# Editing a nanobody against a bacterial nucleotidyl transferase domain

The target is a bacterial polymerase nucleotidyl transferase domain-containing protein.

Target sequence: MDKEKIIKILRDNRPLLARHHVRSLSVFGSVVRGKVGPSSDIDVLVEFEPGAAVGLFEFMRLKRELSELLGMEVDLGTPDALHPALRDDILREAVHVA

Starting nanobody, numbered sequentially along the chain: QVQLVESGGGLVQAGGSLRLSCAASGRTISSRPSAWFRQAPGKEREFVAAVFYSDSTKYADSVKGRFTISRDNAKNTVFLQMNSLKPEDTAVYYCAALRFLGSLRSPGGYLYWGQGTQVTVSS

A model of the two together, with the target as the first chain:
Amino acid sequence: MDKEKIIKILRDNRPLLARHHVRSLSVFGSVVRGKVGPSSDIDVLVEFEPGAAVGLFEFMRLKRELSELLGMEVDLGTPDALHPALRDDILREAVHVA
Amino acid sequence: QVQLVESGGGLVQAGGSLRLSCAASGRTISSRPSAWFRQAPGKEREFVAAVFYSDSTKYADSVKGRFTISRDNAKNTVFLQMNSLKPEDTAVYYCAALRFLGSLRSPGGYLYWGQGTQVTVSS
Repeated sequence: MDKEKIIKILRDNRPLLARHHVRSLSVFGSVVRGKVGPSSDIDVLVEFEPGAAVGLFEFMRLKRELSELLGMEVDLGTPDALHPALRDDILREAVHVA
Repeated sequence: QVQLVESGGGLVQAGGSLRLSCAASGRTISSRPSAWFRQAPGKEREFVAAVFYSDSTKYADSVKGRFTISRDNAKNTVFLQMNSLKPEDTAVYYCAALRFLGSLRSPGGYLYWGQGTQVTVSS
């Protein structure tokens, strides 16, 4: 599965993102660059709508639903949780999806 | 999940060199942002060097030109070549790799951390 197909699948499923209060979604990782192994993950950065009450259980449900949707293991994180020494460089390499 | 194990530390005279290795086991860390941090006694852990998904690199000013970070994705290993070592480089060196999803109690992108390896640079 290549980058363009991943982006299309995620964009075609915006109602799922909206149900989870997602404001924006970005991806990176080896799959986005066409390097897929048997244990490849896709790294996903998510921002939620301001004021949304997204708890740990909903966060884990979103991760699971995205993994099922893509047929790949999804590592889900938020940009504000990235270590300050690495944050800007990671964000520079991420591909905005929605 | 992922265990990171550092090796290659030791005692070296000022001006010498060491090469640190960080081997990952369990899940692969290929292409994930990876980094080295260090902590001297009584000080906060500080950033040393990182390599990102595109293989671009970043260095703390205090080590730029002397240290080189690299990785071998086939061996799931990250390296730190340390040249022209100074007594001020004495610290425990920690390998770290990006982890977005942790346990239910640690959502978001935390780093996987190794246990650290001691580097001591004598005058």

All structures and binding outcomes here come from computational prediction, not measurement.

## T28L + F100Y

Judged against the starting design, T28L + F100Y confers diminished predicted binding. In CDR3, Phe100 packs against the target's Phe28, Leu82 and strand residues 43–45 and 75–77. Tyr100 retains only Asp75, perhaps because its hydroxyl fits this largely nonpolar site poorly. Neither threonine nor leucine at CDR1 position 28 makes steady contact, but the edits' effects cannot be separated. The start remains the working design.

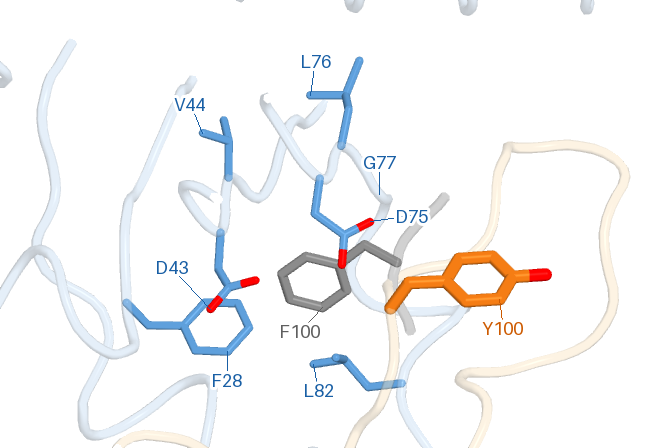
F100Y near the target's Phe28, Asp75 and Leu82, with the old side chain gray, the new one orange and target residues blue. Here and below, any dashes link polar atoms that lie close in one sampled model; the discussion ignores those that don't recur across predictions.

## L101G

In silico, L101G should lower affinity sharply. CDR3's Leu101 rests against the target's Phe59, Met60 and Lys63, and the glycine mutant has no reliable docked structure. In this version of the loop, leucine probably supplies hydrophobic contact that nothing else replaces.

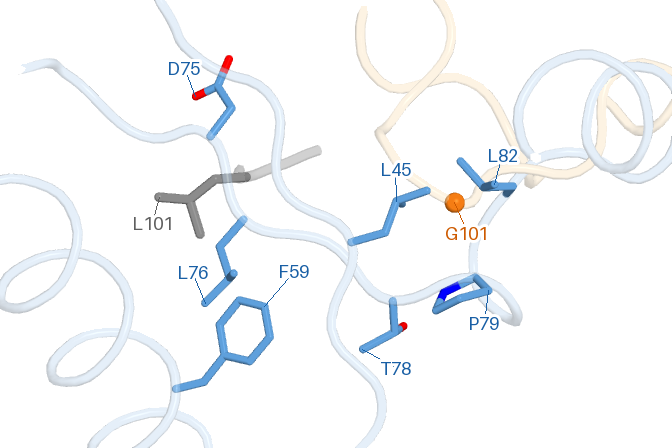
L101G overlaid on the working design's pose, near the target's Phe59, Asp75 and Thr78.

## A35P + F100L

The thing to know about A35P + F100L is that it weakens the modelled interaction. In CDR1, Pro35 packs against the target's Leu86, which alanine only grazes. Leu100 keeps much of phenylalanine's site and adds a backbone hydrogen bond to the target's Asp75, but loses Val44 and Leu82. The binder's Arg71 also approaches the target's like-charged Arg33. Either edit could be responsible.

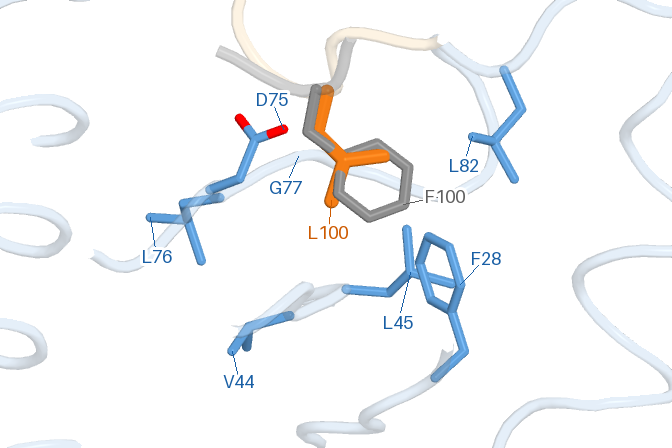
F100L among the target's Phe28, Val44, Asp75 and Leu82.

## F52N + S54A

Following F52N + S54A, the target is expected to be bound far worse. In CDR2, Phe52 covers the target's Leu86, Asp89 and Ile90, while Ser54 hydrogen-bonds to its Glu93. Asparagine removes the hydrophobic ring and alanine the hydroxyl. Either loss might explain why no convincing complex emerges.

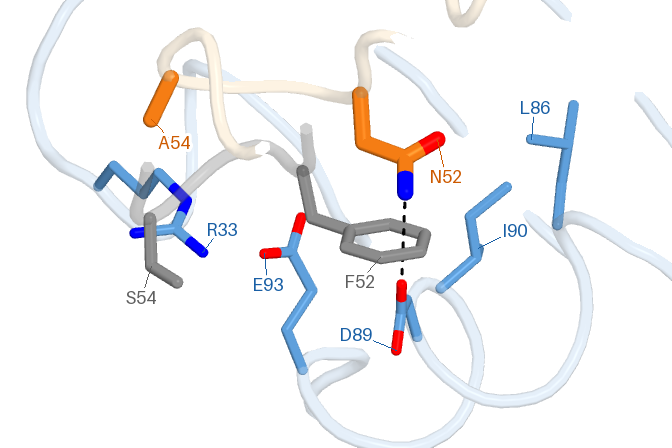
F52N + S54A beside the target's Leu86, Asp89, Ile90 and Glu93.

## R32Y + K58Y

Predicted affinity following R32Y + K58Y turns out much lower. CDR1's Arg32 forms salt bridges with the target's Asp41, Asp43 and Asp75. CDR2's Lys58 pairs with the target's Asp89 and hydrogen-bonds to the Ala85 backbone. Neutral tyrosines cannot balance those acids, a likely reason the mutant's placement is uncertain.

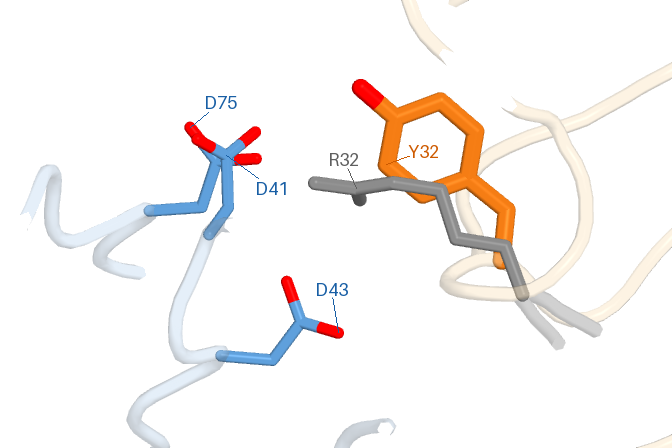
R32Y overlaid on the working design's pose, facing the target's Asp41, Asp43 and Asp75.

## L111F

Judged against the working design, L111F confers essentially no change in predicted binding. Both side chains at this CDR3 position pack against the target's His83 and Leu86. The pose shifts, bringing the binder's Ala50 and Tyr110 against the same target loop without evident benefit. The site appears to accept either large hydrophobic residue, and leucine stays.

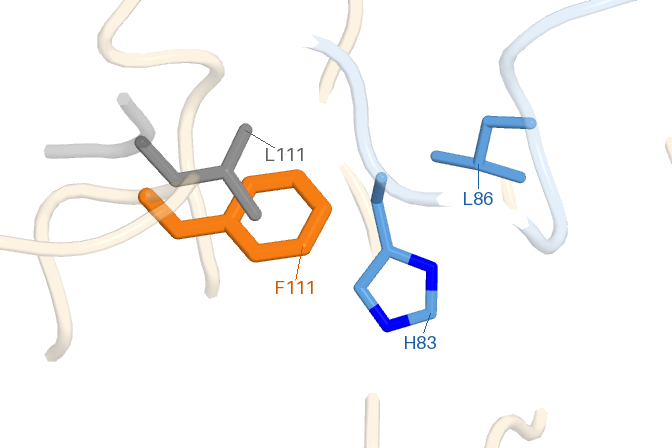
L111F beside the target's His83 and Leu86.

## F52L

In silico, F52L should lower affinity greatly. The pose changes, and Leu52 lies against the target's Asp89 and Glu93, giving up the ring's contacts with Leu86 and Ile90. Hydrophobicity alone seems insufficient at this CDR2 position, where phenylalanine's broad face probably matters.

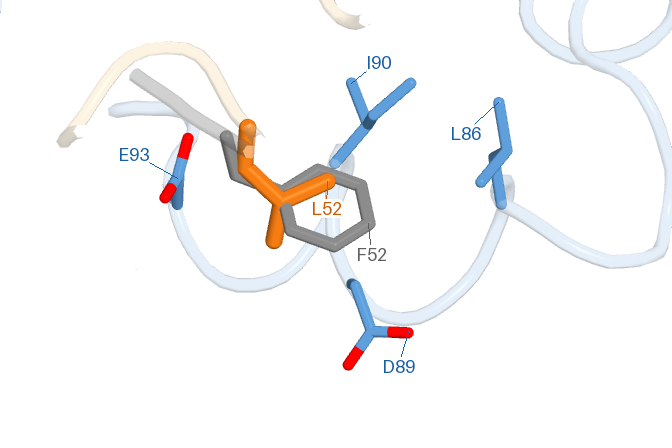
F52L with the target's Leu86, Asp89, Ile90 and Glu93.

## R32G

The thing to know about R32G is that it severely weakens the modelled interaction. Glycine strips CDR1 of the side chain that bridges the target's Asp41, Asp43 and Asp75, and no dependable pose results. With Lys58 intact, this mutant shows that losing Arg32 is costly by itself, plausibly because the acidic cluster needs a positive partner.

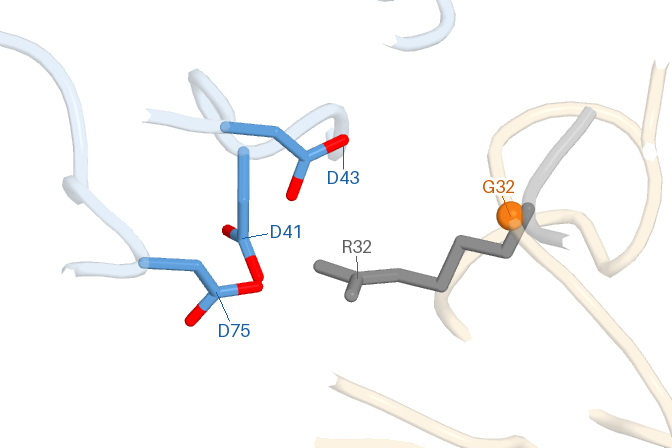
R32G opposite the target's Asp41, Asp43 and Asp75.

## R27Y

Following R27Y, the target is expected to be bound much less well. Arg27, also in CDR1, forms salt bridges with the target's Asp41 and Asp75, whereas the tyrosine mutant cannot be docked with confidence. Arg32 alone apparently does not satisfy these acids.

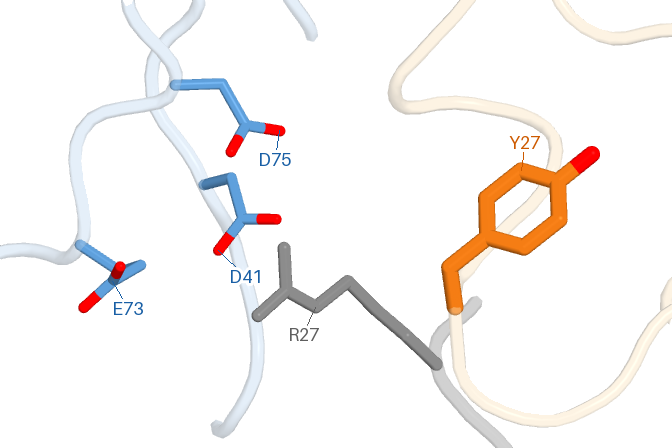
R27Y overlaid on the working design's pose, near the target's Asp41, Glu73 and Asp75.

## A35I + S54L

Computed affinity following A35I + S54L turns out far lower, with no trustworthy structure for the complex. Isoleucine adds branched bulk where CDR1's Ala35 skims the target's Leu86. Leucine removes the CDR2 hydroxyl that bonds to the target's Glu93. Crowding, the lost bond or both may be responsible.

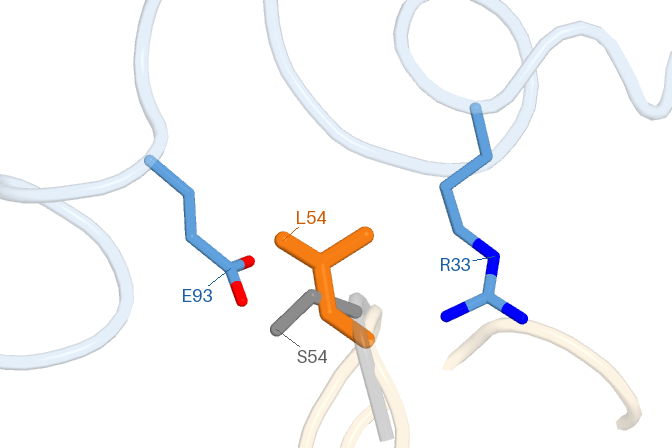
S54L near the target's Arg33 and Glu93.

## Y53S + L101G

Judged against the working design, Y53S + L101G confers greatly diminished predicted binding. CDR2's Tyr53 packs against the target's Gly29 and bonds through the backbone to Glu93. The mutant loses both this ring and the Leu101 side chain, and its pose is unresolved. Because L101G alone does comparable harm here, the cost of Y53S is unknown.

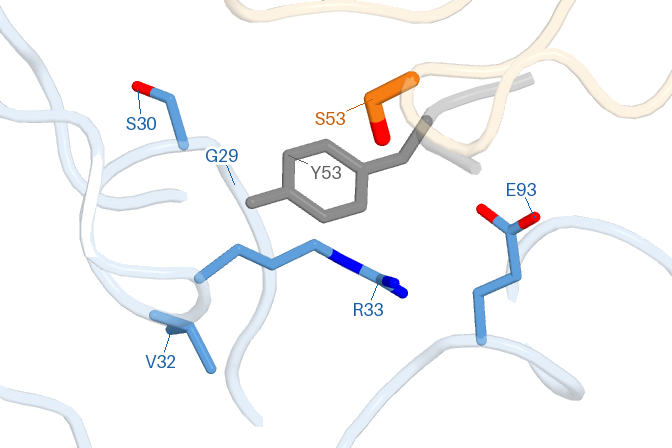
Y53S overlaid on the working design's pose, near the target's Gly29, Arg33 and Glu93.

## G102F

In silico, G102F should raise affinity. Gly102 in CDR3 has no steady contact, whereas phenylalanine reaches Leu56 on a target helix. Covering this hydrophobic side chain probably outweighs the lost contact between the binder's Leu98 and the target's Ile90. This mutant becomes the working design.

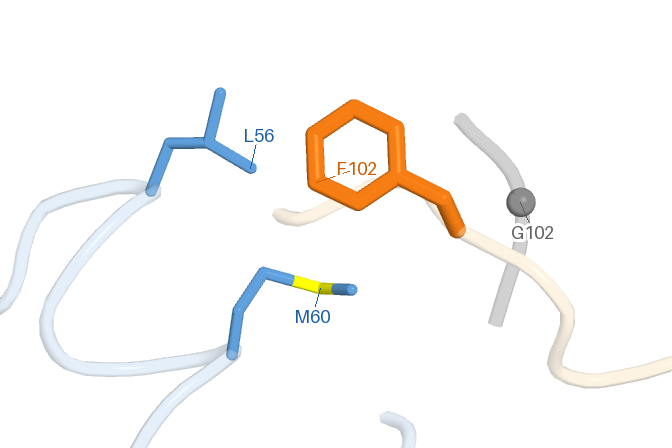
G102F beside the target's Leu56 and Met60.

## L111P

The thing to know about L111P is that it greatly weakens the modelled interaction. Proline abandons leucine's packing against the target's His83 and Leu86. Other CDR3 contacts of the new working design go too: Arg99 loses its salt bridge to the target's Asp75, and Tyr110 releases the target's Gly77 and Thr78. Proline's constrained backbone may distort the loop.

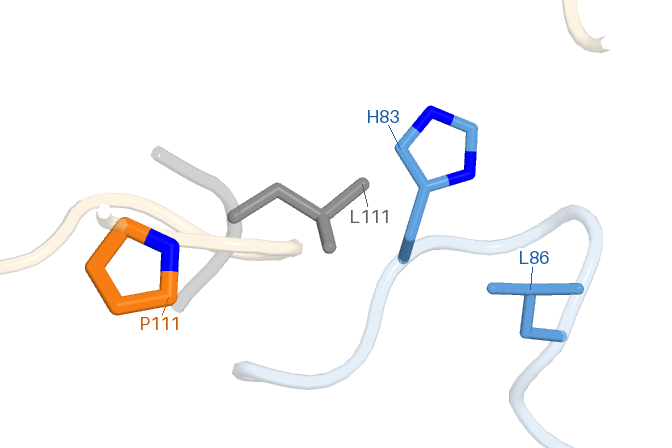
L111P next to the target's His83 and Leu86.

## F100L

Following F100L, now made alone, the target is expected to be bound worse than by the working design. Leucine picks up the target's Phe28 but loses Leu45, Gly77 and Leu82. The binder's Arg99 and Tyr110 also lose contacts, and gains at its positions 101 and 102 do not compensate. Leucine probably fills this site less completely than phenylalanine.

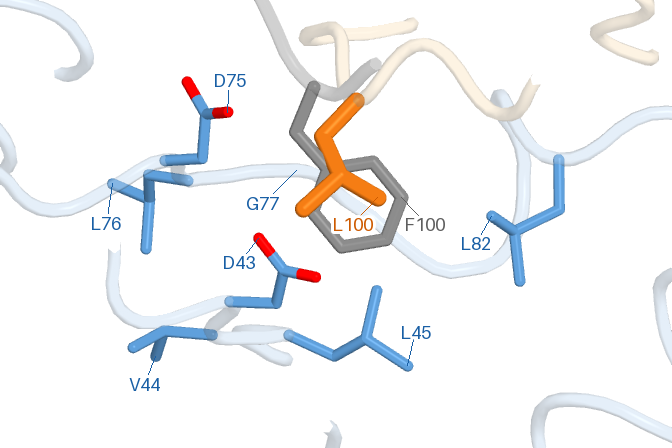
F100L among the target's Asp43, Leu45, Gly77 and Leu82.

## L101G + Y110R

Predicted affinity following L101G + Y110R turns out higher, and both CDR3 edits join the working design. With Phe102 present, Leu101 only brushes the target's Asp75, so it has little packing left to lose. Gly101 forms a backbone-to-backbone hydrogen bond with the target's Thr78. Arg110 trades tyrosine's contacts with the target's Gly77, Thr78 and Ala81 for a main-chain bond to Ala81.

The binder's Phe102 spreads onto the target's Gly55 and Phe59, although Arg32 and Arg99 lose their bridges to the target's Asp75. Phe102 may have taken over leucine's hydrophobic role, which would explain why glycine is now tolerated. Neither edit can be credited separately.

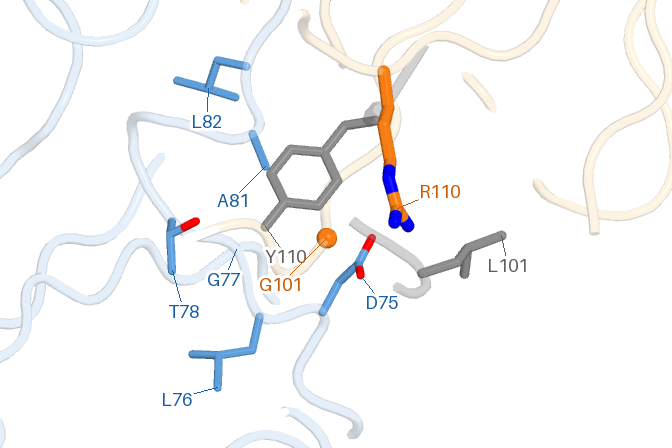
L101G + Y110R along the target's Gly77, Thr78, Ala81 and Leu82.

## F52L + L111F

Judged against the working design, F52L + L111F confers much poorer predicted binding. In CDR3, Phe111 adds the target's Leu86 to the existing His83 contact. In CDR2, Leu52 again leaves the target's Leu86 and Ile90 for Asp89 and Glu93. The earlier single mutants point to F52L as the likely cause.

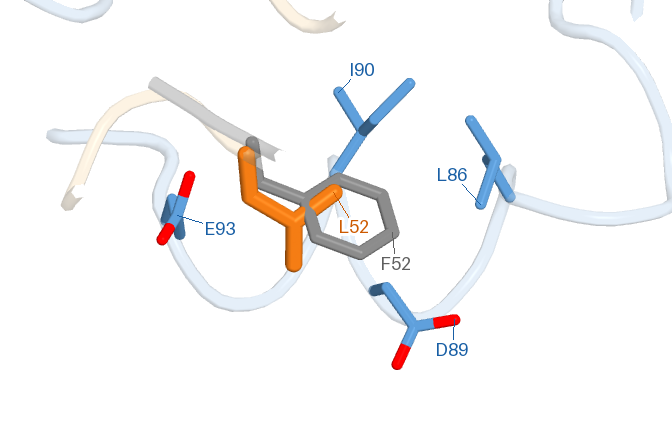
F52L near the target's Leu86, Asp89, Ile90 and Glu93.

## A35G

In silico, A35G should not appreciably alter affinity. CDR1's Ala35 now packs against the target's Leu86, and glycine gives this up. The binder's Arg32, Ser103 and Leu104 also lose contacts, so the contacts do not explain the even result. Alanine is retained.

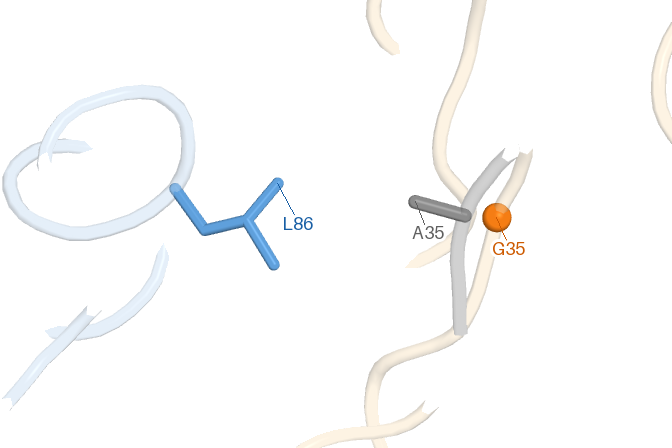
A35G beside the target's Leu86.

## The resulting design

The best design carries L101G + G102F + Y110R. It has a confidently modelled interface and is predicted to bind far better than the start.

Final sequence: QVQLVESGGGLVQAGGSLRLSCAASGRTISSRPSAWFRQAPGKEREFVAAVFYSDSTKYADSVKGRFTISRDNAKNTVFLQMNSLKPEDTAVYYCAALRFGFSLRSPGGRLYWGQGTQVTVSS

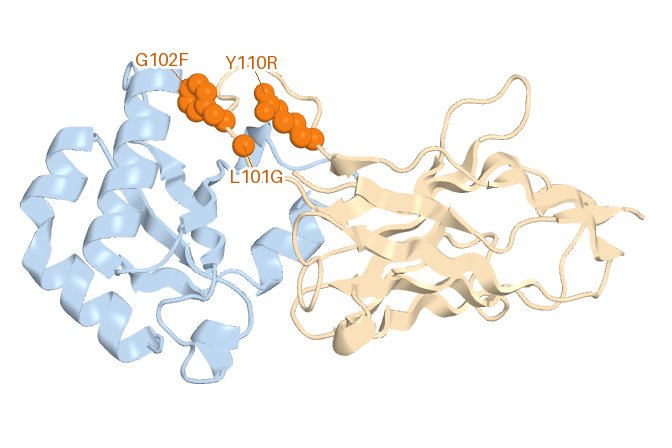
The final complex, with the target pale blue, the binder pale orange and side chains differing from the start as orange spheres.

## What this target wants

The predictions favor positive charge facing the target's acids and well-fitted rings on its hydrophobic surfaces. The binder's Arg27 and Arg32 serve the Asp41, Asp43 and Asp75 cluster. Its Phe52 covers Leu86 and Ile90, Phe100 fits between Phe28, Leu82 and the strands, and Phe102 covers the patch from Val54 to Phe59. Binder position 111 suits leucine or phenylalanine against the target's His83, and position 35 can stay small. Ser54 and Lys58, which meet the target's Glu93 and Asp89, are worth keeping, as is Tyr53, though none is tested alone.

The models disfavor removing either CDR1 arginine, leucine at 52 or 100, proline at 111, and probably tyrosine at 100. They favor Gly101 only in the design that also has Phe102 and Arg110, where CDR3 bonds to the target's backbone at Thr78 and Ala81.